# Mutations in a minibinder against Bifidobacterium single-stranded DNA-binding protein

The target was the single-stranded DNA-binding protein of Bifidobacterium.

Target sequence: MALDPSIAVIRGRLAADPELRTTRGGANVASFRVLSSGWERDTAGQRVDVTPTSWQCEAWRDLADHIGASLVKGSQVIITAHPRTDHYQTRDGADRWATRWVVDDIGASLKTATVQITRTRRDHTPGPSTPPASAPAPNPTGPATDPFAGYGQPDPGYDDYEQSDPEF

Starting binder sequence: NYRRVNELLQYLFDQDEIPAKEFIEIMEEMMEGAGLSEKNKKILRKALKKLAKSPSIVNIDDMMDILFLFMTLLEADQ

Structure prediction before any mutation:
Amino acid sequence: MALDPSIAVIRGRLAADPELRTTRGGANVASFRVLSSGWERDTAGQRVDVTPTSWQCEAWRDLADHIGASLVKGSQVIITAHPRTDHYQTRDGADRWATRWVVDDIGASLKTATVQITRTRRDHTPGPSTPPASAPAPNPTGPATDPFAGYGQPDPGYDDYEQSDPEF
Amino acid sequence: NYRRVNELLQYLFDQDEIPAKEFIEIMEEMMEGAGLSEKNKKILRKALKKLAKSPSIVNIDDMMDILFLFMTLLEADQ
């Protein structure tokens, strides 16, 4: 059964250094807030400026570690994320809803900085069995469906060289 | 409504440091343009005054602290 995913592209600056912690299950989590200018489209499709927005973001596992090692207060970033809305009650019993943005991917914006790339050692493990480009002719058209999607790749080194083109 | 506030915010995002006088003037304009309550303007002005005690240049770290406070106070006014 397919879910109805929502994905936002978030641009802005980190309000503070990421907070890093480890859950009881041993998973690393990075929490941080991004400040962005605000806009939306009116019914005529024209841009209308609205109040600036902040985004409460969280990232998990290796991505959390890389964020903590790479980004600091004031870092300018570009993020893809999906929402997770939690319900809770205040001490006074009022119902409240909070949205957290689970980071799918994040990059440092090069508009105001340069970067130095350090690759992780685990990313050099191709699928040895598949001279990977036995890829039968590049997937000529199909939707970008990974036959193994949904189950977490067993190994980060699996041939993600077949990831979609960046843009064109 | 918020066009000038967002323009100033983007301008600040493009700075790594800024003269303190210029930063304070921008923050005053943003507070007014965003319609921050007088109570919350006082809170932000205290933080700006504390910031201006030392350097004549505001760095990105101090700027982000003030911007985060501004956004927090703006949300509280809602």

All structures and binding outcomes here were predicted by computation, and none was measured in an experiment.

## Binder helix 1 and the surface it faced

With F13L, the binder was predicted to bind the target less avidly than the starting design. Binder F13, on helix 1, had rested its ring against target R13 and L35, while a backbone hydrogen bond also tied it to R13. Leucine kept its links to target R13 but touched target S36 in place of L35.

Elsewhere, binder D16 gained a salt bridge to target R13, but binder V5 came away from target P52, binder N6 lost its hydrogen bond to target D49, and binder Q10 no longer lay snugly against target S37. The smaller side chain may have seated the whole helix less well. The starting design remained the current lead.

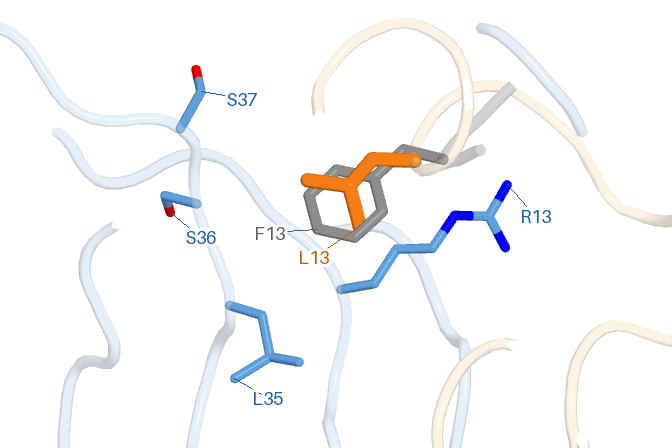
F13L beside target R13, L35, S36 and S37, with the old side chain in gray, the new one in orange and target residues in blue. Each close-up shows one of several predicted models, with close polar atoms joined by dashes; the text follows the consensus of the predictions, so the two can differ.

Given Y2K, predicted binding to the target stayed about level with that of the current lead. Binder Y2, at the start of helix 1, had lain along target D49, V50 and T51. Lysine still reached target D49 and V50 but not T51, and binder I60 lost contact with target R13. The new positive charge formed no salt bridge with target D49, and the aromatic ring appeared to be dispensable. The mutation was not carried forward.

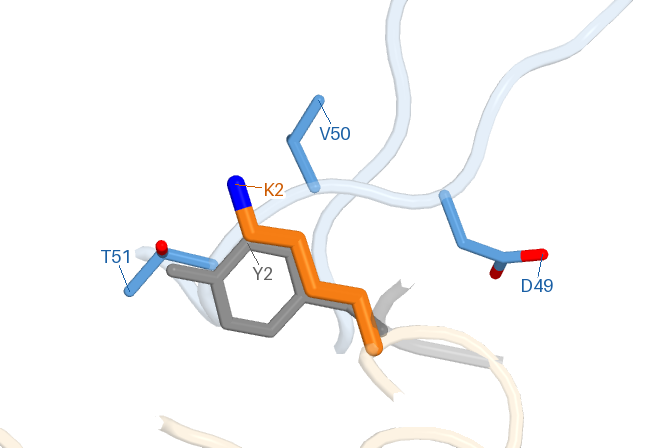
Y2K near target D49, V50 and T51, with the old binder superimposed on the new pose.

The Q10E variant was expected to be better able to bind the target than the current lead. Binder Q10, also on helix 1, had touched target S37 and formed a hydrogen bond with it. Glutamate preserved both interactions and added a hydrogen bond to target W39 and a salt bridge to target R47, although binder I60 lost its contact with target R13.

Glutamate is nearly the same shape as glutamine, but its charged carboxylate can pair with arginine as well as accept a hydrogen bond from tryptophan. The gain probably came from adding these partners without disturbing the existing fit. This variant became the current lead.

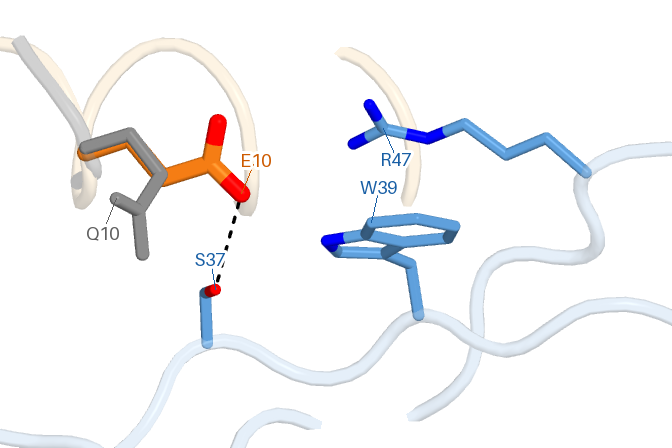
Q10E with target S37, W39 and R47.

## The margins of the interface

The L67V form of the binder was predicted to grip the target far less tightly than the current lead. Binder L67, on helix 4, had only grazed target L35, yet with valine there the binder could not be placed reliably on the target. So slight a contact did not explain so large a loss. Valine is shorter, branches close to the backbone and suits helices less well than leucine, so it may have unsettled the binder's own structure. L67 was retained.

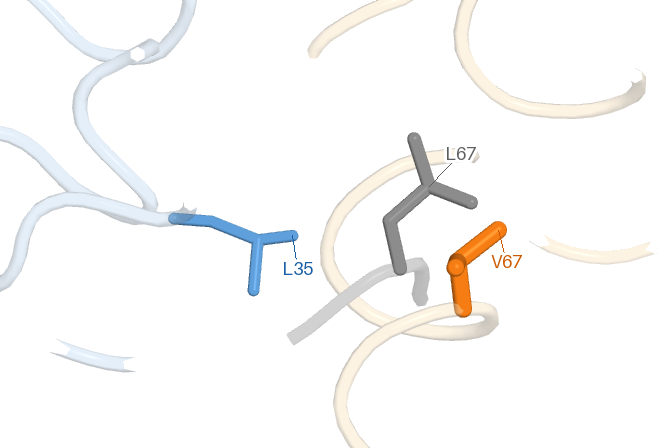
L67V next to target L35.

With D14Y, the binder was modelled as binding much less avidly than the current lead. Binder D14, on helix 1, had made only glancing contact with target R13 and T112. The tyrosine variant yielded no trustworthy bound arrangement, so its contacts could not be read. A bulky ring may have been hard to accommodate, or the negative charge near target R13 may have mattered, but the cause remained open. The mutation was discarded.

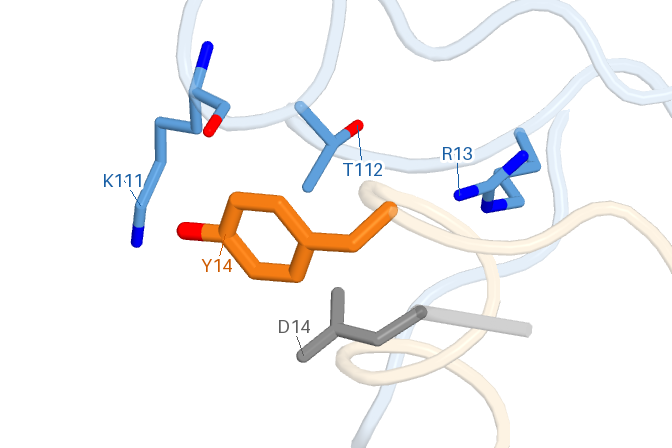
D14Y near target R13, K111 and T112, with the variant superimposed on the earlier design's pose.

## Binder helix 4 opposite target K73 and R33

Given D65Y, computed binding dropped sharply from that of the current lead. Binder D65, on helix 4, had formed a salt bridge with K73, in a loop of the target. With tyrosine in its place, the binder's position on the target became uncertain. A neutral aromatic side chain cannot supply the charge that pairs with lysine, and losing that pairing was a likely cause, perhaps compounded by the added bulk. D65 stayed.

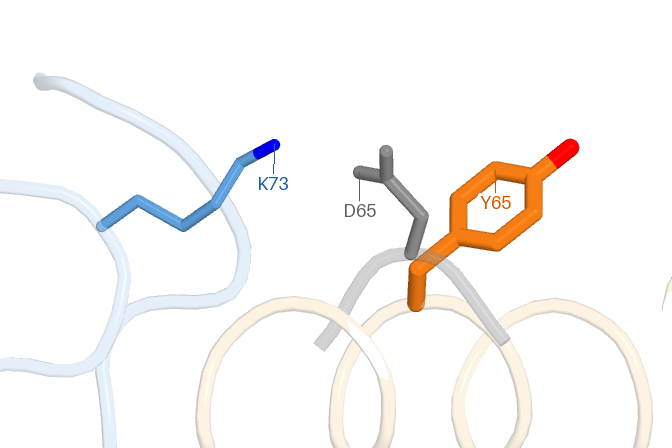
D65Y near target K73, with the variant overlaid on the earlier design's pose.

The F68E mutation was predicted to leave the binder better able to bind the target than the current lead. Binder F68, on helix 4, had leaned against target A15, R33 and L35. Glutamate kept the contact with target A15, gave up the one with L35, and met R33 through a salt bridge. Further along the helix, binder T72 gained a hydrogen bond to target R33 and binder L74 settled against target P52.

Although this patch of the target was partly hydrophobic, its arginine seemed better served by an opposite charge than by a large ring. The variant, carrying Q10E and F68E, became the current lead.

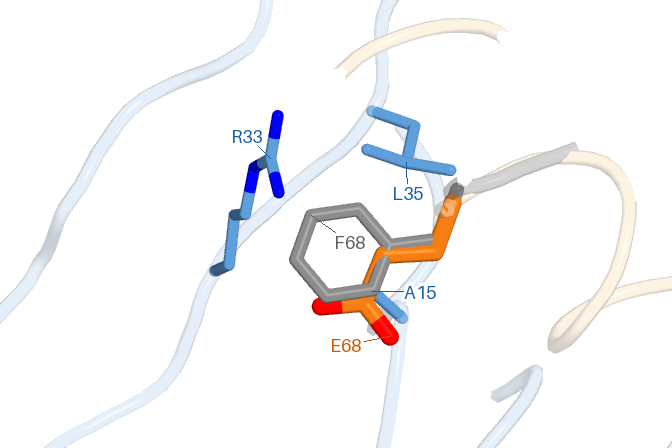
F68E among target A15, R33 and L35.

The D61S form gripped the target less tightly than the current lead, according to the prediction. Binder D61, early in helix 4, had sat against target K73 without forming a salt bridge, and serine made a hydrogen bond to that lysine instead. These contacts did not account for the decline, and they showed that a new hydrogen bond need not improve a design. The mutation was not kept.

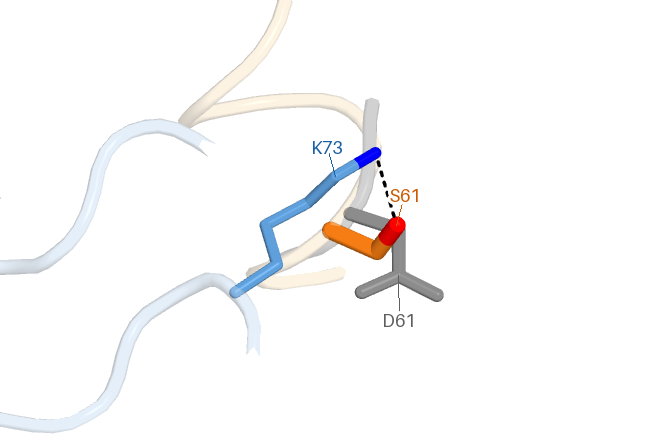
D61S beside target K73.

With D61P, M71I and T72L together, all on helix 4, the binder was expected to bind more avidly than the current lead. Binder P61 stayed against target K73 and added a backbone hydrogen bond with it. Binder I71 covered the same target residues as methionine had: L35, P52, T53 and S54. Binder L72 lay against target R33, replacing threonine's hydrogen bond.

The neighbours also adjusted. Binder E68 now nestled against target R33 and L35, binder E75 exchanged a salt bridge with target R33 for a hydrogen bond to target T53, and binder I60 left target G74. Proline can be tolerated near the start of a helix, and leucine can lie along the hydrocarbon part of arginine, so the helix may have found a better seat. No variant isolated any of these mutations, so the credit belonged to the set. All three joined Q10E and F68E in the current lead.

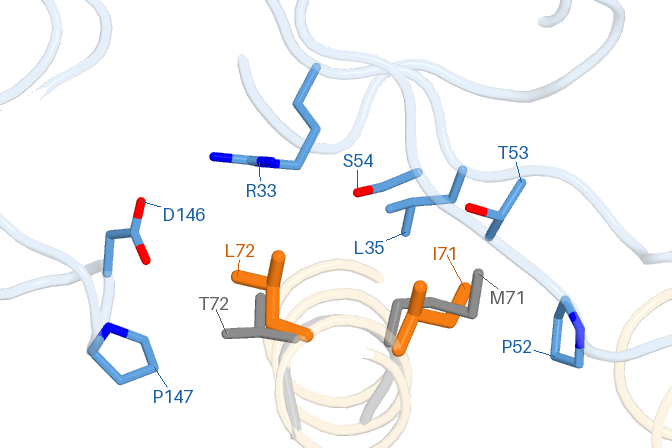
M71I and T72L near target R33, L35, P52, T53 and S54, with the old binder superimposed on the new pose.

## The patch around target R13, A15 and L35

Given F13V, predicted binding fell below that of the current lead. Valine on helix 1 kept the backbone hydrogen bond and the contact with target R13, but did not reach target L35 as phenylalanine had. Binder R3 also lost its hydrogen bond to the backbone of target R47 and its salt bridge with target D49. As with F13L, a smaller aliphatic side chain gave up target L35 and loosened contacts elsewhere on the helix, suggesting that the ring helped hold helix 1 in position. F13 was retained.

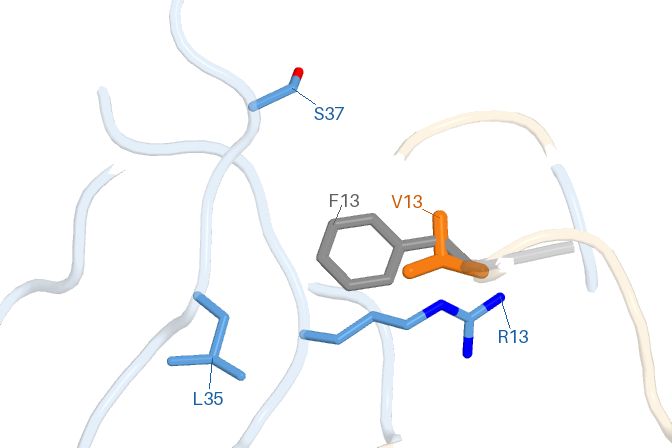
F13V with target R13, L35 and S37.

The E68D variant was computed to be about as able to bind the target as the current lead. The shorter aspartate on helix 4 no longer lay along target R33, but it kept the salt bridge to that residue and still touched target A15 and L35. Taken with F68E, this suggested that negative charge mattered more here than exact side-chain length. The current lead kept E68.

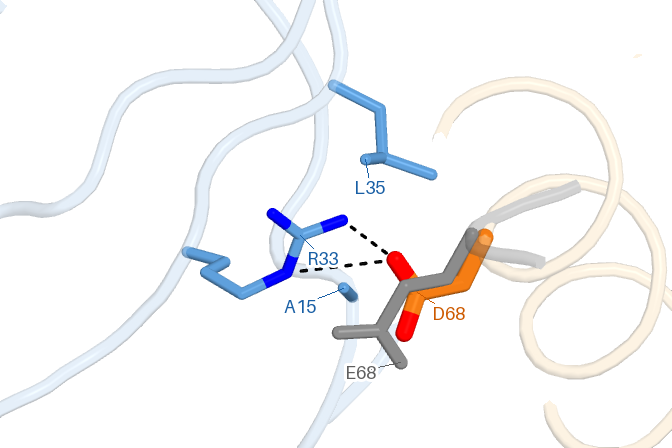
E68D beside target A15, R33 and L35.

The D65R form was predicted to hold the target far less tightly than the current lead. The salt bridge from binder D65 to target K73 was replaced by two positive charges close together. Binder L72 also lost contact with target R33, while binder R3 moved away from the similarly charged target R47. Repulsion at target K73 probably contributed. Since both tyrosine and arginine were very costly at binder position 65, the simplest reading was that this site needed its small, acidic partner for the lysine. The mutation was discarded.

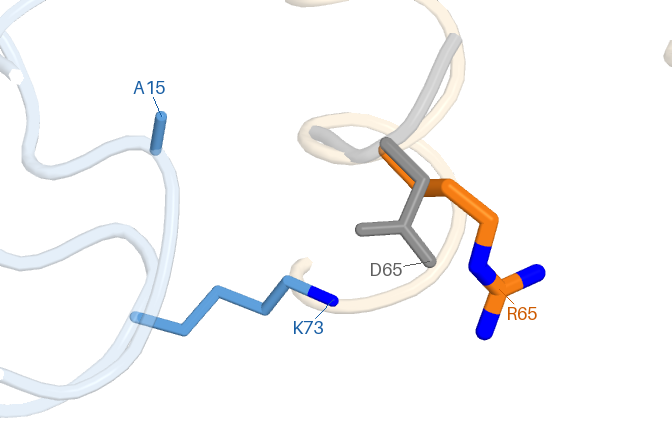
D65R with target A15 and K73.

## The target's stretch from D49 to S54

With Y2H, the binder was expected to bind much as the current lead did. Histidine at the start of helix 1 touched target D49, V50 and T51, just as tyrosine had, although binder R3 lost its hydrogen bond to the backbone of target R47. The smaller ring apparently covered this surface adequately, and that hydrogen bond seemed to matter little by itself. Y2 stayed in place.

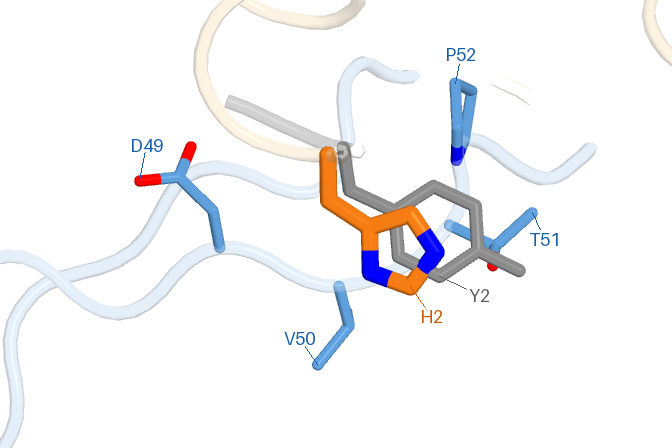
Y2H along target D49, V50, T51 and P52.

Given Y2I, modelled binding again stayed roughly level with that of the current lead. Isoleucine kept the contacts with target D49 and T51 and exchanged target V50 for P52, while binder L74 gained a contact with target T51. Charged, aromatic and branched replacements had now all fared about as well as tyrosine, suggesting that binder position 2 demanded no particular chemistry. The mutation was not adopted.

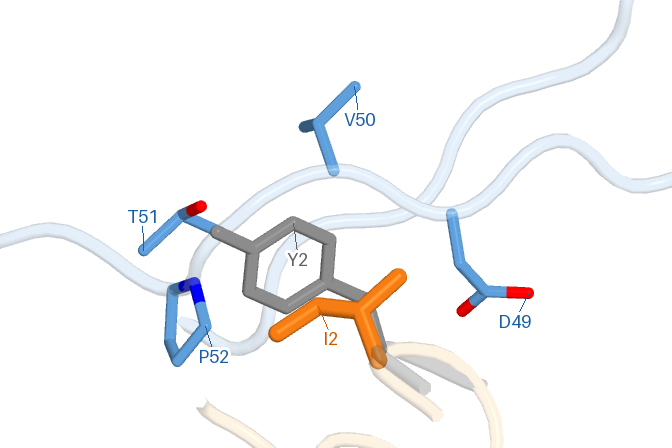
Y2I near target D49, V50, T51 and P52, with the old binder overlaid on the new pose.

The I71V mutation was predicted to leave the binder about as able to bind the target as the current lead. Valine on helix 4 reached target L35, P52, T53 and S54, as isoleucine had, despite being a carbon smaller. A compact, branched hydrophobic side chain appeared sufficient to cover this spot. The current lead kept I71.

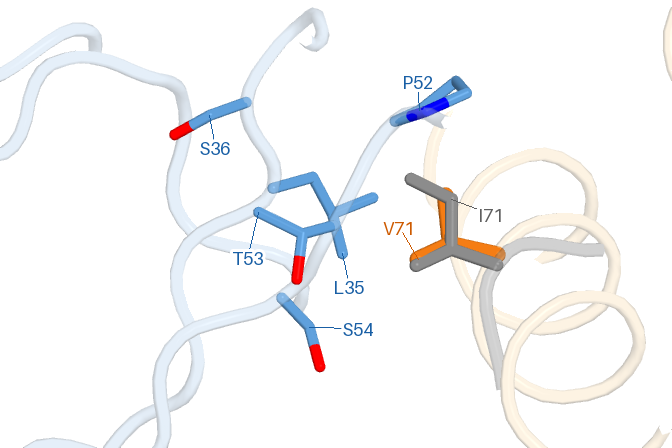
I71V among target L35, S36, P52, T53 and S54.

## The interface as a whole

The best design overall carried Q10E, D61P, F68E, M71I and T72L. It was predicted to bind far better than the starting design, and its interface was modelled with confidence.

Final binder sequence: NYRRVNELLEYLFDQDEIPAKEFIEIMEEMMEGAGLSEKNKKILRKALKKLAKSPSIVNIPDMMDILELFILLLEADQ

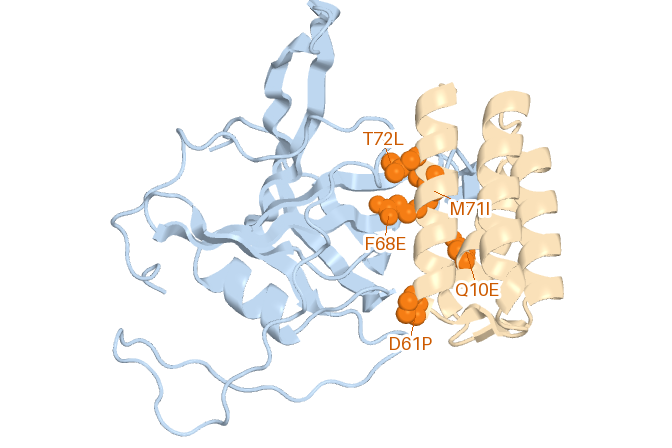
The whole final complex, with the target in pale blue, the binder in pale orange and the side chains that differ from the start as orange spheres.

The predictions favored a binder that presented helices 1 and 4 to the target, with acidic side chains facing its basic ones. Binder E10 paired with target R47, binder D65 with target K73, and binder E68 with target R33, where aspartate served about equally well.

Alongside these charge pairs, the predictions favored hydrophobic cover for target L35 and P52. Phenylalanine was preferred at binder position 13, and either isoleucine or valine suited position 71. Binder V5, L9, M64 and L74 added to that cover, and binder N6 formed hydrogen bonds to the target's backbone, although none of these was varied. Binder P61, I71 and L72 were supported as an improvement only in combination, while position 2 accepted every replacement tried.

The changes to avoid in the binder, on these predictions, were smaller aliphatic residues at position 13, serine at 61 and especially a bulky neutral or positive residue at 65. The predictions also strongly favored keeping binder D14 over tyrosine and L67 over valine, so a residue that hardly met the target was not necessarily free to change.